The starting design is a 64-residue minibinder with three helices, modelled against a beta-lactamase domain protein from Planctomycetota. Its first two helices close around a short target helix, while the loop between them lies along a neighbouring target loop.

Target sequence: MQLHCLGTVGYHPNAQRHTSCYFLPESGLLLDAGTGVFRLAPLIQTDSLDVLLSHAHLDHTCGLTFLLDVLFESPVKTCRIWGEKDKLDAVRKHLFNDLIFPASLNAEWMEIDSLDEFQIADTTITHRPQDHPGGSVAYRVEWPKQQKQLVYATDNTGDTSDEMAQWGHECDLLMQECYFRDSSAEWAKKTGHCWTSRVAEVAQRIHPKKLLVTHINPLELCDDPVDLDVIRNAVDCPVVLAEDEMMIEF

Starting design: SKTERQLAYLEGVFGEPYVQFSAAAHLHMRAVERGSERLAEAIIRLYAEHEGLTPEEVRERLRQ

A model of the two together, with the target as the first chain:
């Protein structure tokens, strides 16, 4: 399976990275819709586009307005936006307001609150609540035919519970946010974000086959914004730092 | 075909409760830049229907 990283920072873009947006072209799945959505059109190759929103913060949703251009260039038969009801309601009321953006989004709005699991194309999807201001959702995406699993866990303080470890157990790809270094761990907890050693602990409990570290602090303009070796030394799987326009096979 | 999918997409856009002239003008510019008279004319027709205007009134606005 292929994952395309279209935006890999949280909060706001910087010179190197757009905000959270990841695309699975084989299944037509978009994981969040940050500023990276402007890169989406040439990757669309299915009859449907399904957007999974972790939550409604603007760095994960602002790119929904870019779909006016993207879907004109690369139209689909079906566009669906999935998320918690209160987050979907906030996006529809406040982002798609005619003083904010000059057109509504022509899409189906799919509430996940009452769904233990649901199907999108060739995938089975489940979700878990996370610790983040206003709440956020982690998604597990399963491809039964390929026997592949992906866990998307952004905007959280690192879930080290037994329930998370079972739910994500030996997934082929764990996408875990790392917004802060260990020196800022208390600030990370207060703001609903993860820090370097906590990411290592989460990965140790889940035992993913590959770890993608993402949702980077946009103020970190260096080659190693997360102290990646701290994580690499703690886990026995490949650890990749997400970069914009990166493609990950799993 | 891609053009038929684009036409269906445009019908969806102009079927929503609101679409402002600036959005219609932007899509029209994209259709013109792509060399698609069929899409450009569809946008004019669909926006005219949405706003209760004639196609010529929409063309005049686009020229301004």
């Amino acid at each position: 399976m292929q994952l395309h990283c279209l935006g890999t920072v949280g909060y706001h873009p910087n010179a190197q990275r757009h905000t959270s947006c990841y695309f699975l072209p084989e299944s037509g799945l978009l994981l969040d819709a940050g500023t990276g959505v402007f890169r989406l059109a040439p990757l669309i190759q299915t009859d449907s586009l399904d957007v999974l929103l972790s939550h409604a913060h603007l760095d994960h949703t602002c790119g929904l307005t870019f779909l006016l251009d993207v879907l004109f260039e690369s139209p689909v038969k079906t566009c669906r936006i999935w998320g918690e009801k209160d987050k979907l309601d906030a996006v529809r009321k406040h982002l798609f307001n005619d003083l904010i953006f000059p057109a509504s989004l022509n899409a189906e709005w799919m509430e996940i609150d009452s769904l233990d699991e649901f199907q999108i194309a060739d995938t089975t999807i489940t979700h878990r609540p996370q610790d983040h201001p206003g709440g956020s959702v982690a998604y597990r995406v399963e491809w039964p035919k390929q026997q592949k699993q992906l866990v998307y866990a952004t905007d959280n303080t690192g879930d080290t519970s037994d329930e998370m470890a079972q739910w994500g157990h030996e997934c082929d790809l764990l996408m875990q946010e790392c917004y802060f270094r260990d020196s800022s761990a208390e600030w990370a907890k207060k703001t609903g974000h993860c820090w370097t050693s906590r990411v290592a602990e989460v990965a140790q409990r889940i035992h993913p086959k590959k770890l993608l570290v993402t949702h980077i602090n946009p103020l970190e303009l260096c080659d190693d914004p997360v102290d990646l070796d701290v994580i690499r030394n703690a886990v026995d799987c490949p650890v990749v730092l997400a970069e914009d326009e990166m493609m990950i096979e799993f | 075909s891609k053009t038929e999918r684009q036409l269906a997409y445009l019908e969806g856009v102009f079927g929503e409760p609101y679409v402002q002239f600036s959005a219609a003008a932007h899509l029209h510019m994209r259709a013109v830049e792509r060399g698609s008279e069929r899409l450009a004319e569809a946008i004019i027709r669909l926006y005219a229907e949405h706003e209760g205007l004639t196609p010529e009134e929409v063309r005049e606005r686009l020229r301004q």

The binder's Y9, L10, V13, L27 and L39 pack against a hydrophobic patch formed by the target's L68, L71 and F72. Beside this patch, the binder's K2, R30 and R34 form salt bridges with the target's E73, and R30 also pairs with D69. In the binder's loop, Y18 and Q20 lie against the target stretch running from F96 to S104.

All structures and outcomes here are predictions from computation, with no experiment behind them. Edits are always to the binder, and each variant is compared with the parent sequence, meaning the best design up to that point.

The first variant combines K2E, Y9R and Y18G, and is predicted to underperform the parent sequence by a wide margin. It yields no reliable bound structure, so only the old contacts can guide us. K2 pairs with the target's E73, which a glutamate would tend to repel. Y9 rests its ring on the target's L71 and F72, a poor setting for a charge, and glycine removes the Y18 ring from the target loop. Any of these could be responsible.

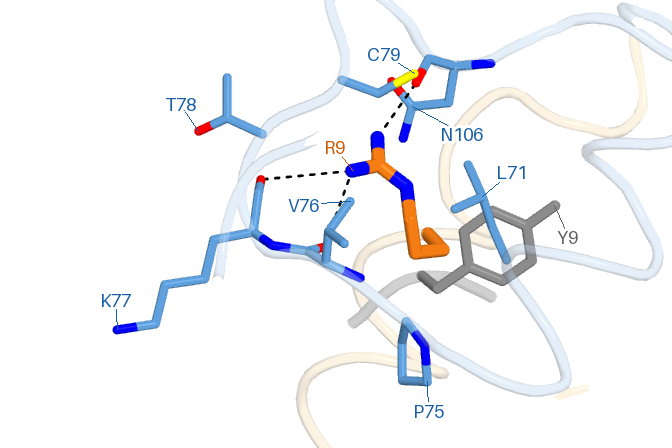
Y9R is shown near target residues including L71, P75 and K77, with the old side chain in gray, the new one in orange and the target's residues in blue. The close-ups each come from a single predicted structure, whose polar contacts are dashed; the text goes by what most predictions agree on, which may be fewer bonds.

Q20S with L27I is expected to weaken the complex greatly, and again the binder cannot be placed with confidence. Q20, in the loop, hydrogen bonds to the backbone of the target's D98 and lies on P102, and serine may be too short to do the same. L27, in helix 2, contacts the target's L68 and F72. Isoleucine is just as hydrophobic but branches closer to the backbone, which could spoil the fit.

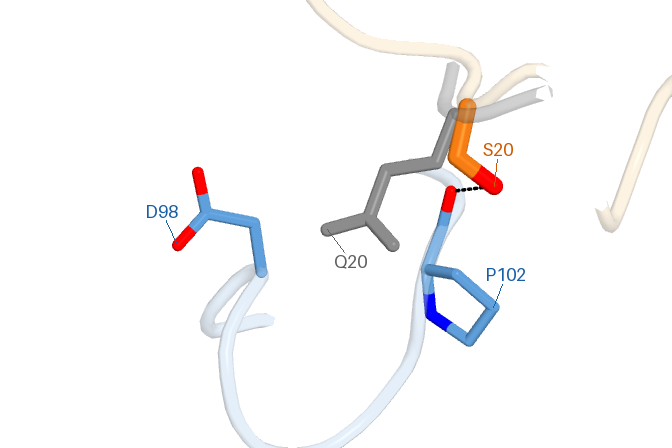
Q20S is shown with the target's D98 and P102.

Y9H with E16A is a predicted regression from the parent sequence. H9 still packs on the target's L71 and F72 and hydrogen bonds to the backbone of L68, but loses tyrosine's bond to the backbone of L67. In the loop, A16 only grazes the target's S104, whereas glutamate contacts both S104 and N106 and hydrogen bonds to the latter. Both side chains shrink, so lost contact at either site could explain the decline.

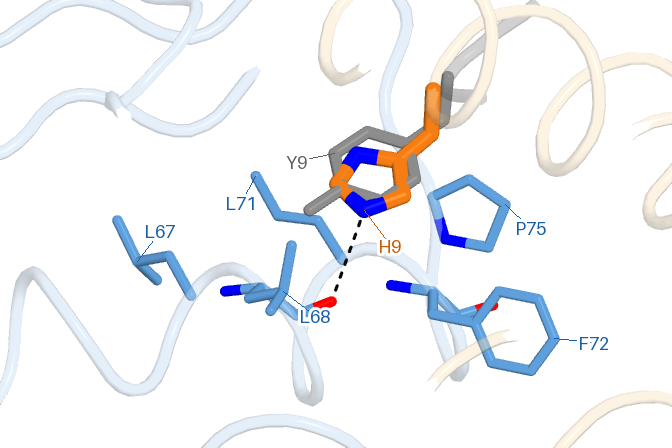
Y9H is shown with the target's L67, L68, L71, F72 and P75.

A31L, on its own, ranks far below the parent sequence for predicted binding. A31 sits in helix 2 and only brushes the target's F72, so a larger hydrophobic residue might seem a way to gain contact. Yet no dependable complex emerges. Leucine probably crowds F72 or the binder's own helices, a reminder that light contact does not imply spare room.

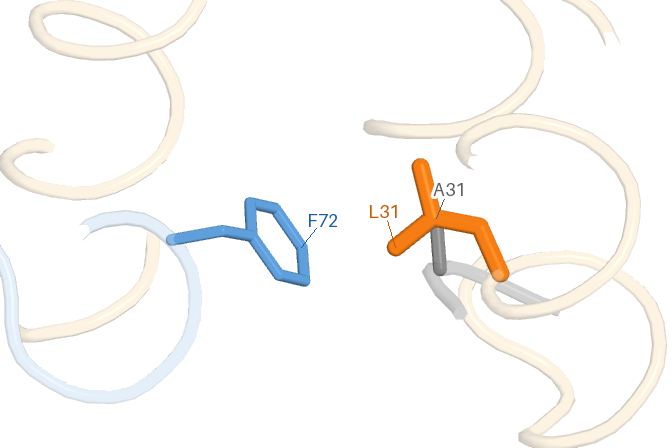
A31L is shown with the target's F72.

The variant carrying G12Q, Q20H and L27V is predicted to underperform the parent sequence badly. Q12, in helix 1, packs on the target's N106, which glycine hardly reaches. H20 hydrogen bonds to the target's D98 and keeps the backbone bond to P102, while V27 still meets L68 and F72. These contacts do not explain so large a drop. This variant and the earlier L27I one both put a beta-branched residue at position 27, but both also alter position 20.

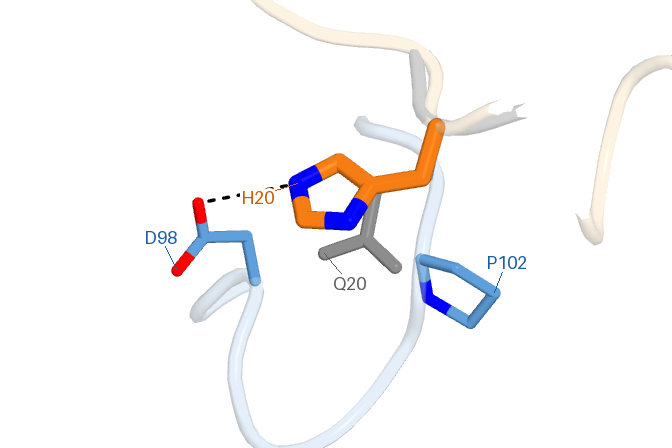
Q20H is shown with the target's D98 and P102.

R5Q with G12H, both in helix 1, is expected to weaken the complex. Q5 stays on the target's P75 but gives up arginine's salt bridge with D47, along with its awkward closeness to the positively charged K77. H12 gains contact with the target's N106. As with G12Q, filling out position 12 accompanies a worse prediction, though neither variant isolates that edit.

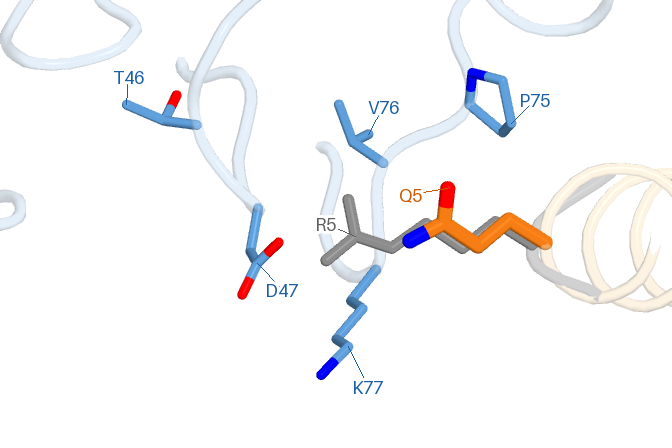
R5Q is shown with the target's D47, P75 and K77.

V13G is a large predicted regression from the parent sequence, with no trustworthy binding arrangement. V13 extends from helix 1 onto the target's L68. Glycine removes that hydrophobic contact and also makes a helix less stable, and either effect could account for the result.

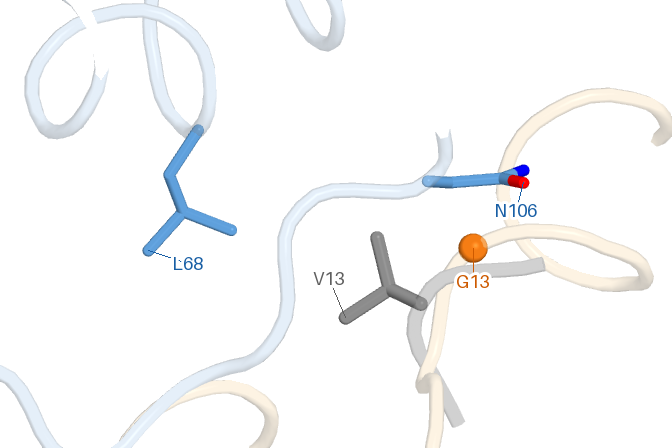
V13G is shown with the target's L68 and N106.

R5A with V13L ranks above the parent sequence for predicted binding, and both edits are carried forward. A5 retains contact with the target's P75, shedding both the D47 salt bridge and the like-charge approach to K77. L13 packs on the target's L68 as valine does, and its greater size and liking for helices may suit the site. Elsewhere, the binder's E16 gains contact with the target's L105, and Y9 loses its bond to the L67 backbone. A design can evidently do without that bond and the D47 salt bridge.

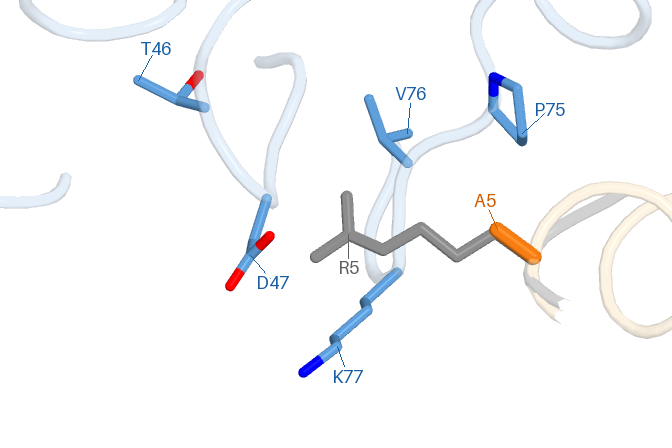
R5A is shown with the target's D47, P75 and K77.

The combination of E16Q, Q20L and H50K is predicted to outperform the parent sequence, and replaces it. Q16 keeps glutamate's contacts with the target's S104, L105 and N106 without the charge. L20 trades a hydrogen bond to the target's D98 backbone for packing against that residue, and keeps both its packing and its backbone bond with P102. The binder's Y18 now bonds to the D98 backbone instead. Position 50, in helix 3, has no lasting target contact before or after. Leucine against a proline ring is a plausible source of the gain, but the edits share the credit.

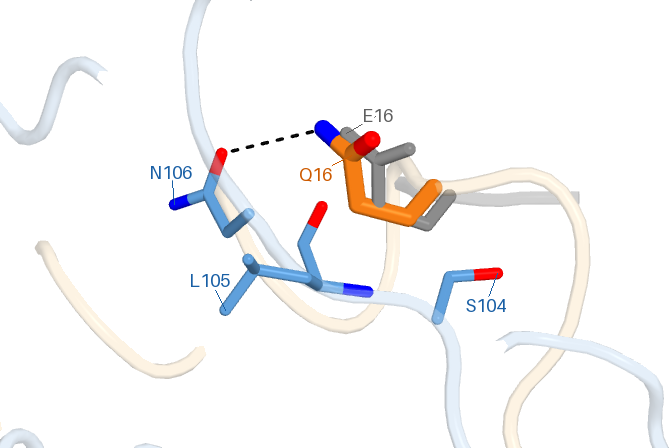
E16Q is shown with the target's S104, L105 and N106.

Y9V with R34N is expected to weaken the complex. V9 contacts the target's P75, giving up tyrosine's packing on L71 and F72 and its bond to the L68 backbone. N34, in helix 2, is short and neutral, so the salt bridge with the target's E73 gives way to faint contact with F72 and E73. Either the lost ring or the lost charge could matter.

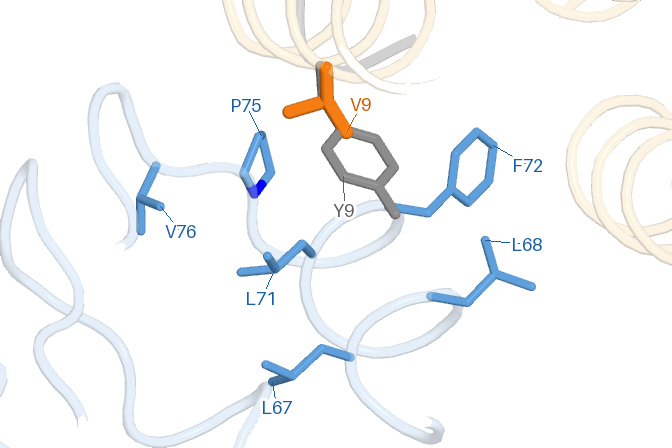
Y9V is shown with the target's L68, L71, F72 and P75.

A5R with L20Q, which restores two starting residues, is a predicted regression from the parent sequence. R5 regains the salt bridge with the target's D47 but again lies near K77. Q20 recovers its bond to the target's D98 backbone, while the binder's Y18 loses packing on N97. This suggests that at least one of A5 and L20 is useful, and shows that restoring polar contacts need not help.

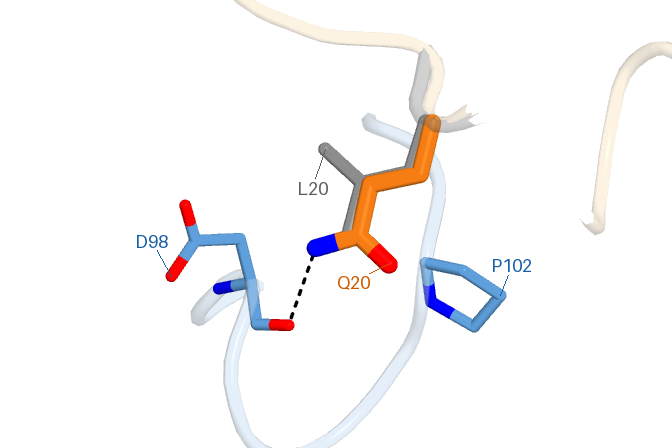
L20Q is shown with the target's D98 and P102.

Y9D, P17Y and Y18H together rank far below the parent sequence for predicted binding, and give no convincing complex. Aspartate would put a negative charge where Y9 meets the target's hydrophobic L71 and F72. Tyrosine adds bulk where P17 only skims the target's S104, and histidine offers a smaller, more polar ring where Y18 packs extensively into the target loop. Their effects cannot be separated.

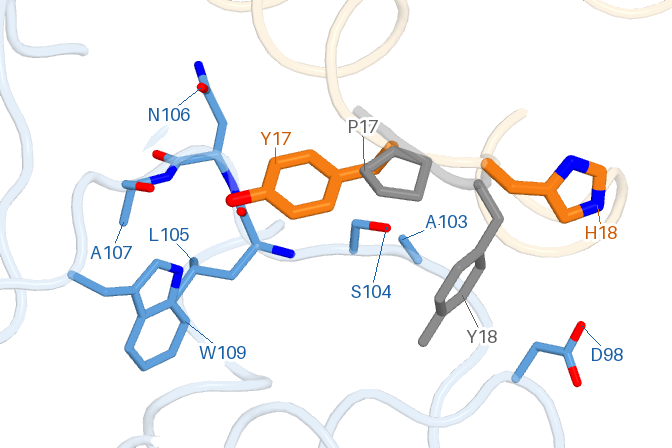
Y18H and P17Y are shown with the variant laid onto the earlier design's pose, near target residues including D98, A103, S104 and N106.

R30L is predicted to roughly match the parent sequence, which stays in place. L30, in helix 2, keeps arginine's packing on the target's F72 but cannot form its salt bridges with D69 and E73. The binder's K2 also loses its salt bridge with E73, while L13 gains contact with the target's N106. Perhaps these salt bridges add little because water competes for the charges, or perhaps hydrophobic packing makes up for them.

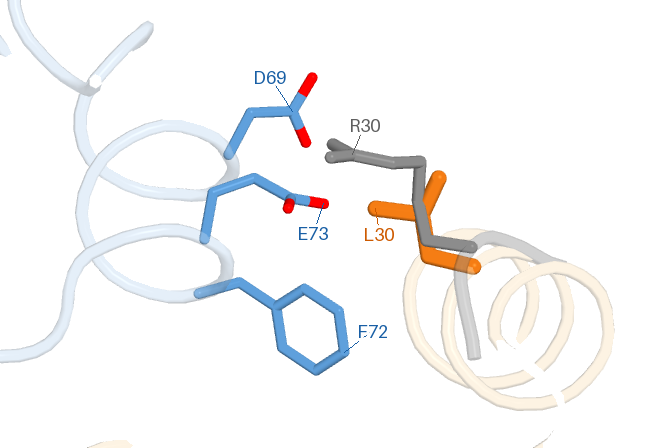
R30L is shown with the target's D69, F72 and E73.

R30L paired with Q64R is expected to leave the complex about as strong as before, and neither edit is kept. L30 again holds on to the target's F72 without the salt bridges. Position 64, at the binder's C-terminus, makes no persistent target contact as either residue, consistent with its edit making little difference.

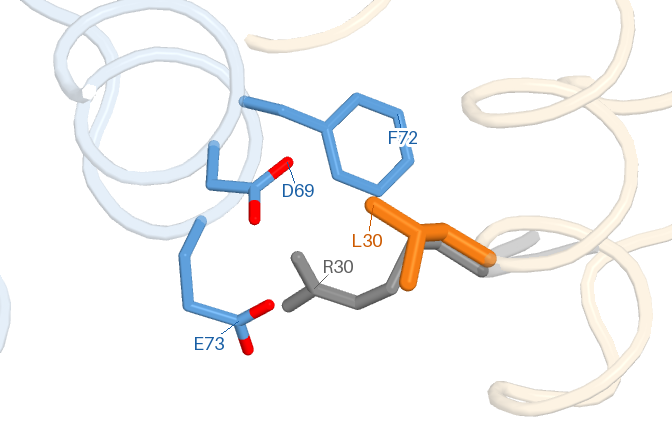
R30L, from the variant that also carries Q64R, is shown with the target's D69, F72 and E73.

Y18F brings essentially no predicted change from the parent sequence, so tyrosine stays. Removing the hydroxyl removes the hydrogen bonds to the backbone of the target's F96, N97, D98 and F101. The ring still packs on F96, N97, D98, P102, A103 and S104, and the main-chain bonds to S104 survive. The ring and backbone therefore appear to do most of the work. The hydroxyl's bonds may only repay the cost of taking it out of water.

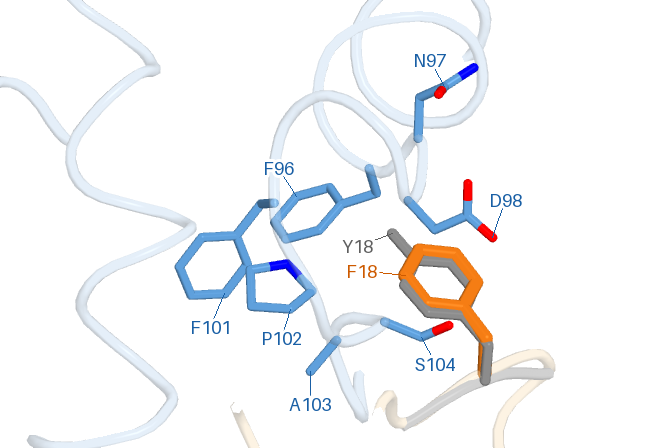
Y18F is shown with the target's F96, N97, D98, F101, P102, A103 and S104.

P17G ranks above the parent sequence for predicted binding and is carried forward. Both proline and glycine make only glancing contact with the target's S104, so the benefit is probably indirect. The binder's G12 gains a backbone hydrogen bond to the target's N106, while Q16 loses its packing on S104 and L105. Replacing rigid proline with flexible glycine may let the loop settle into a more comfortable shape.

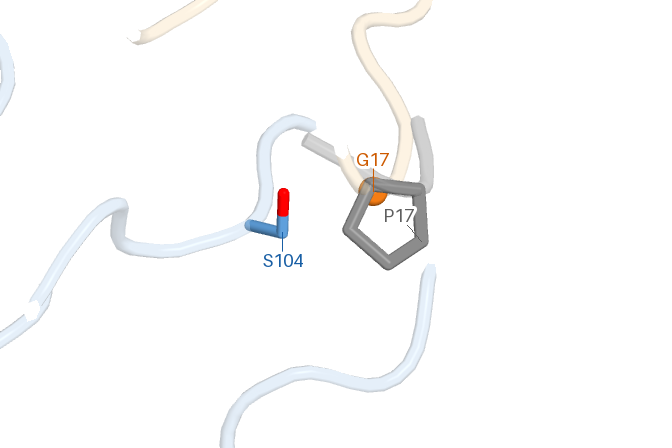
P17G is shown with the target's S104.

That variant is the best design overall, carrying R5A, V13L, E16Q, P17G, Q20L and H50K. It has a confidently modelled interface and is predicted to bind far better than the starting design.

Final design: SKTEAQLAYLEGLFGQGYVLFSAAAHLHMRAVERGSERLAEAIIRLYAEKEGLTPEEVRERLRQ

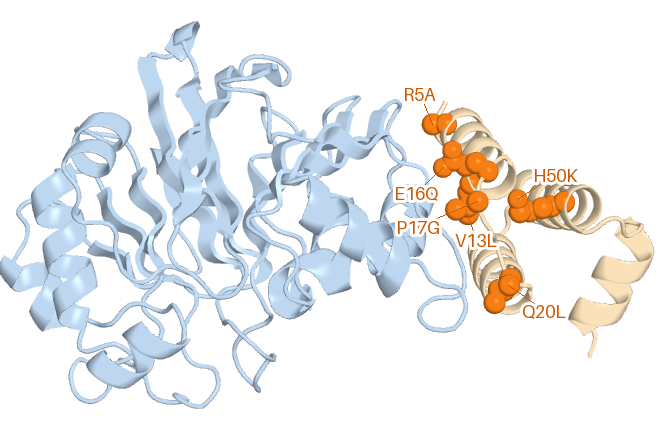
The whole final complex is shown with the target in pale blue, the binder in pale orange and the side chains that differ from the start as orange spheres.

Against this target, the predictions favor hydrophobic cover for its L68, L71 and F72. The binder supplies this with tyrosine at 9, leucine at 13 and 27, and the untested leucines at 10 and 39. Position 13 has the clearest need for a hydrophobic side chain, while the evidence for 9 and 27 comes from combined edits. Along the target loop, the predictions favor an aromatic ring at binder position 18, either tyrosine or phenylalanine, with its backbone paired to the target's S104. Glycine is preferred to proline at 17, and leucine at 20, glutamine at 16 and alanine at 5 appear in favored combinations.

Charge pairing looks less decisive. Binder position 30 accepts arginine or leucine, both resting on the target's F72. K2 and R34 are sensible to keep opposite the target's E73, although neither is tested alone. The predictions argue most directly against glycine at 13 and the bulk of leucine at 31. More tentatively, they discourage small or charged residues at 9, loss of the six-membered ring at 18, beta-branching at 27 and large side chains at 12.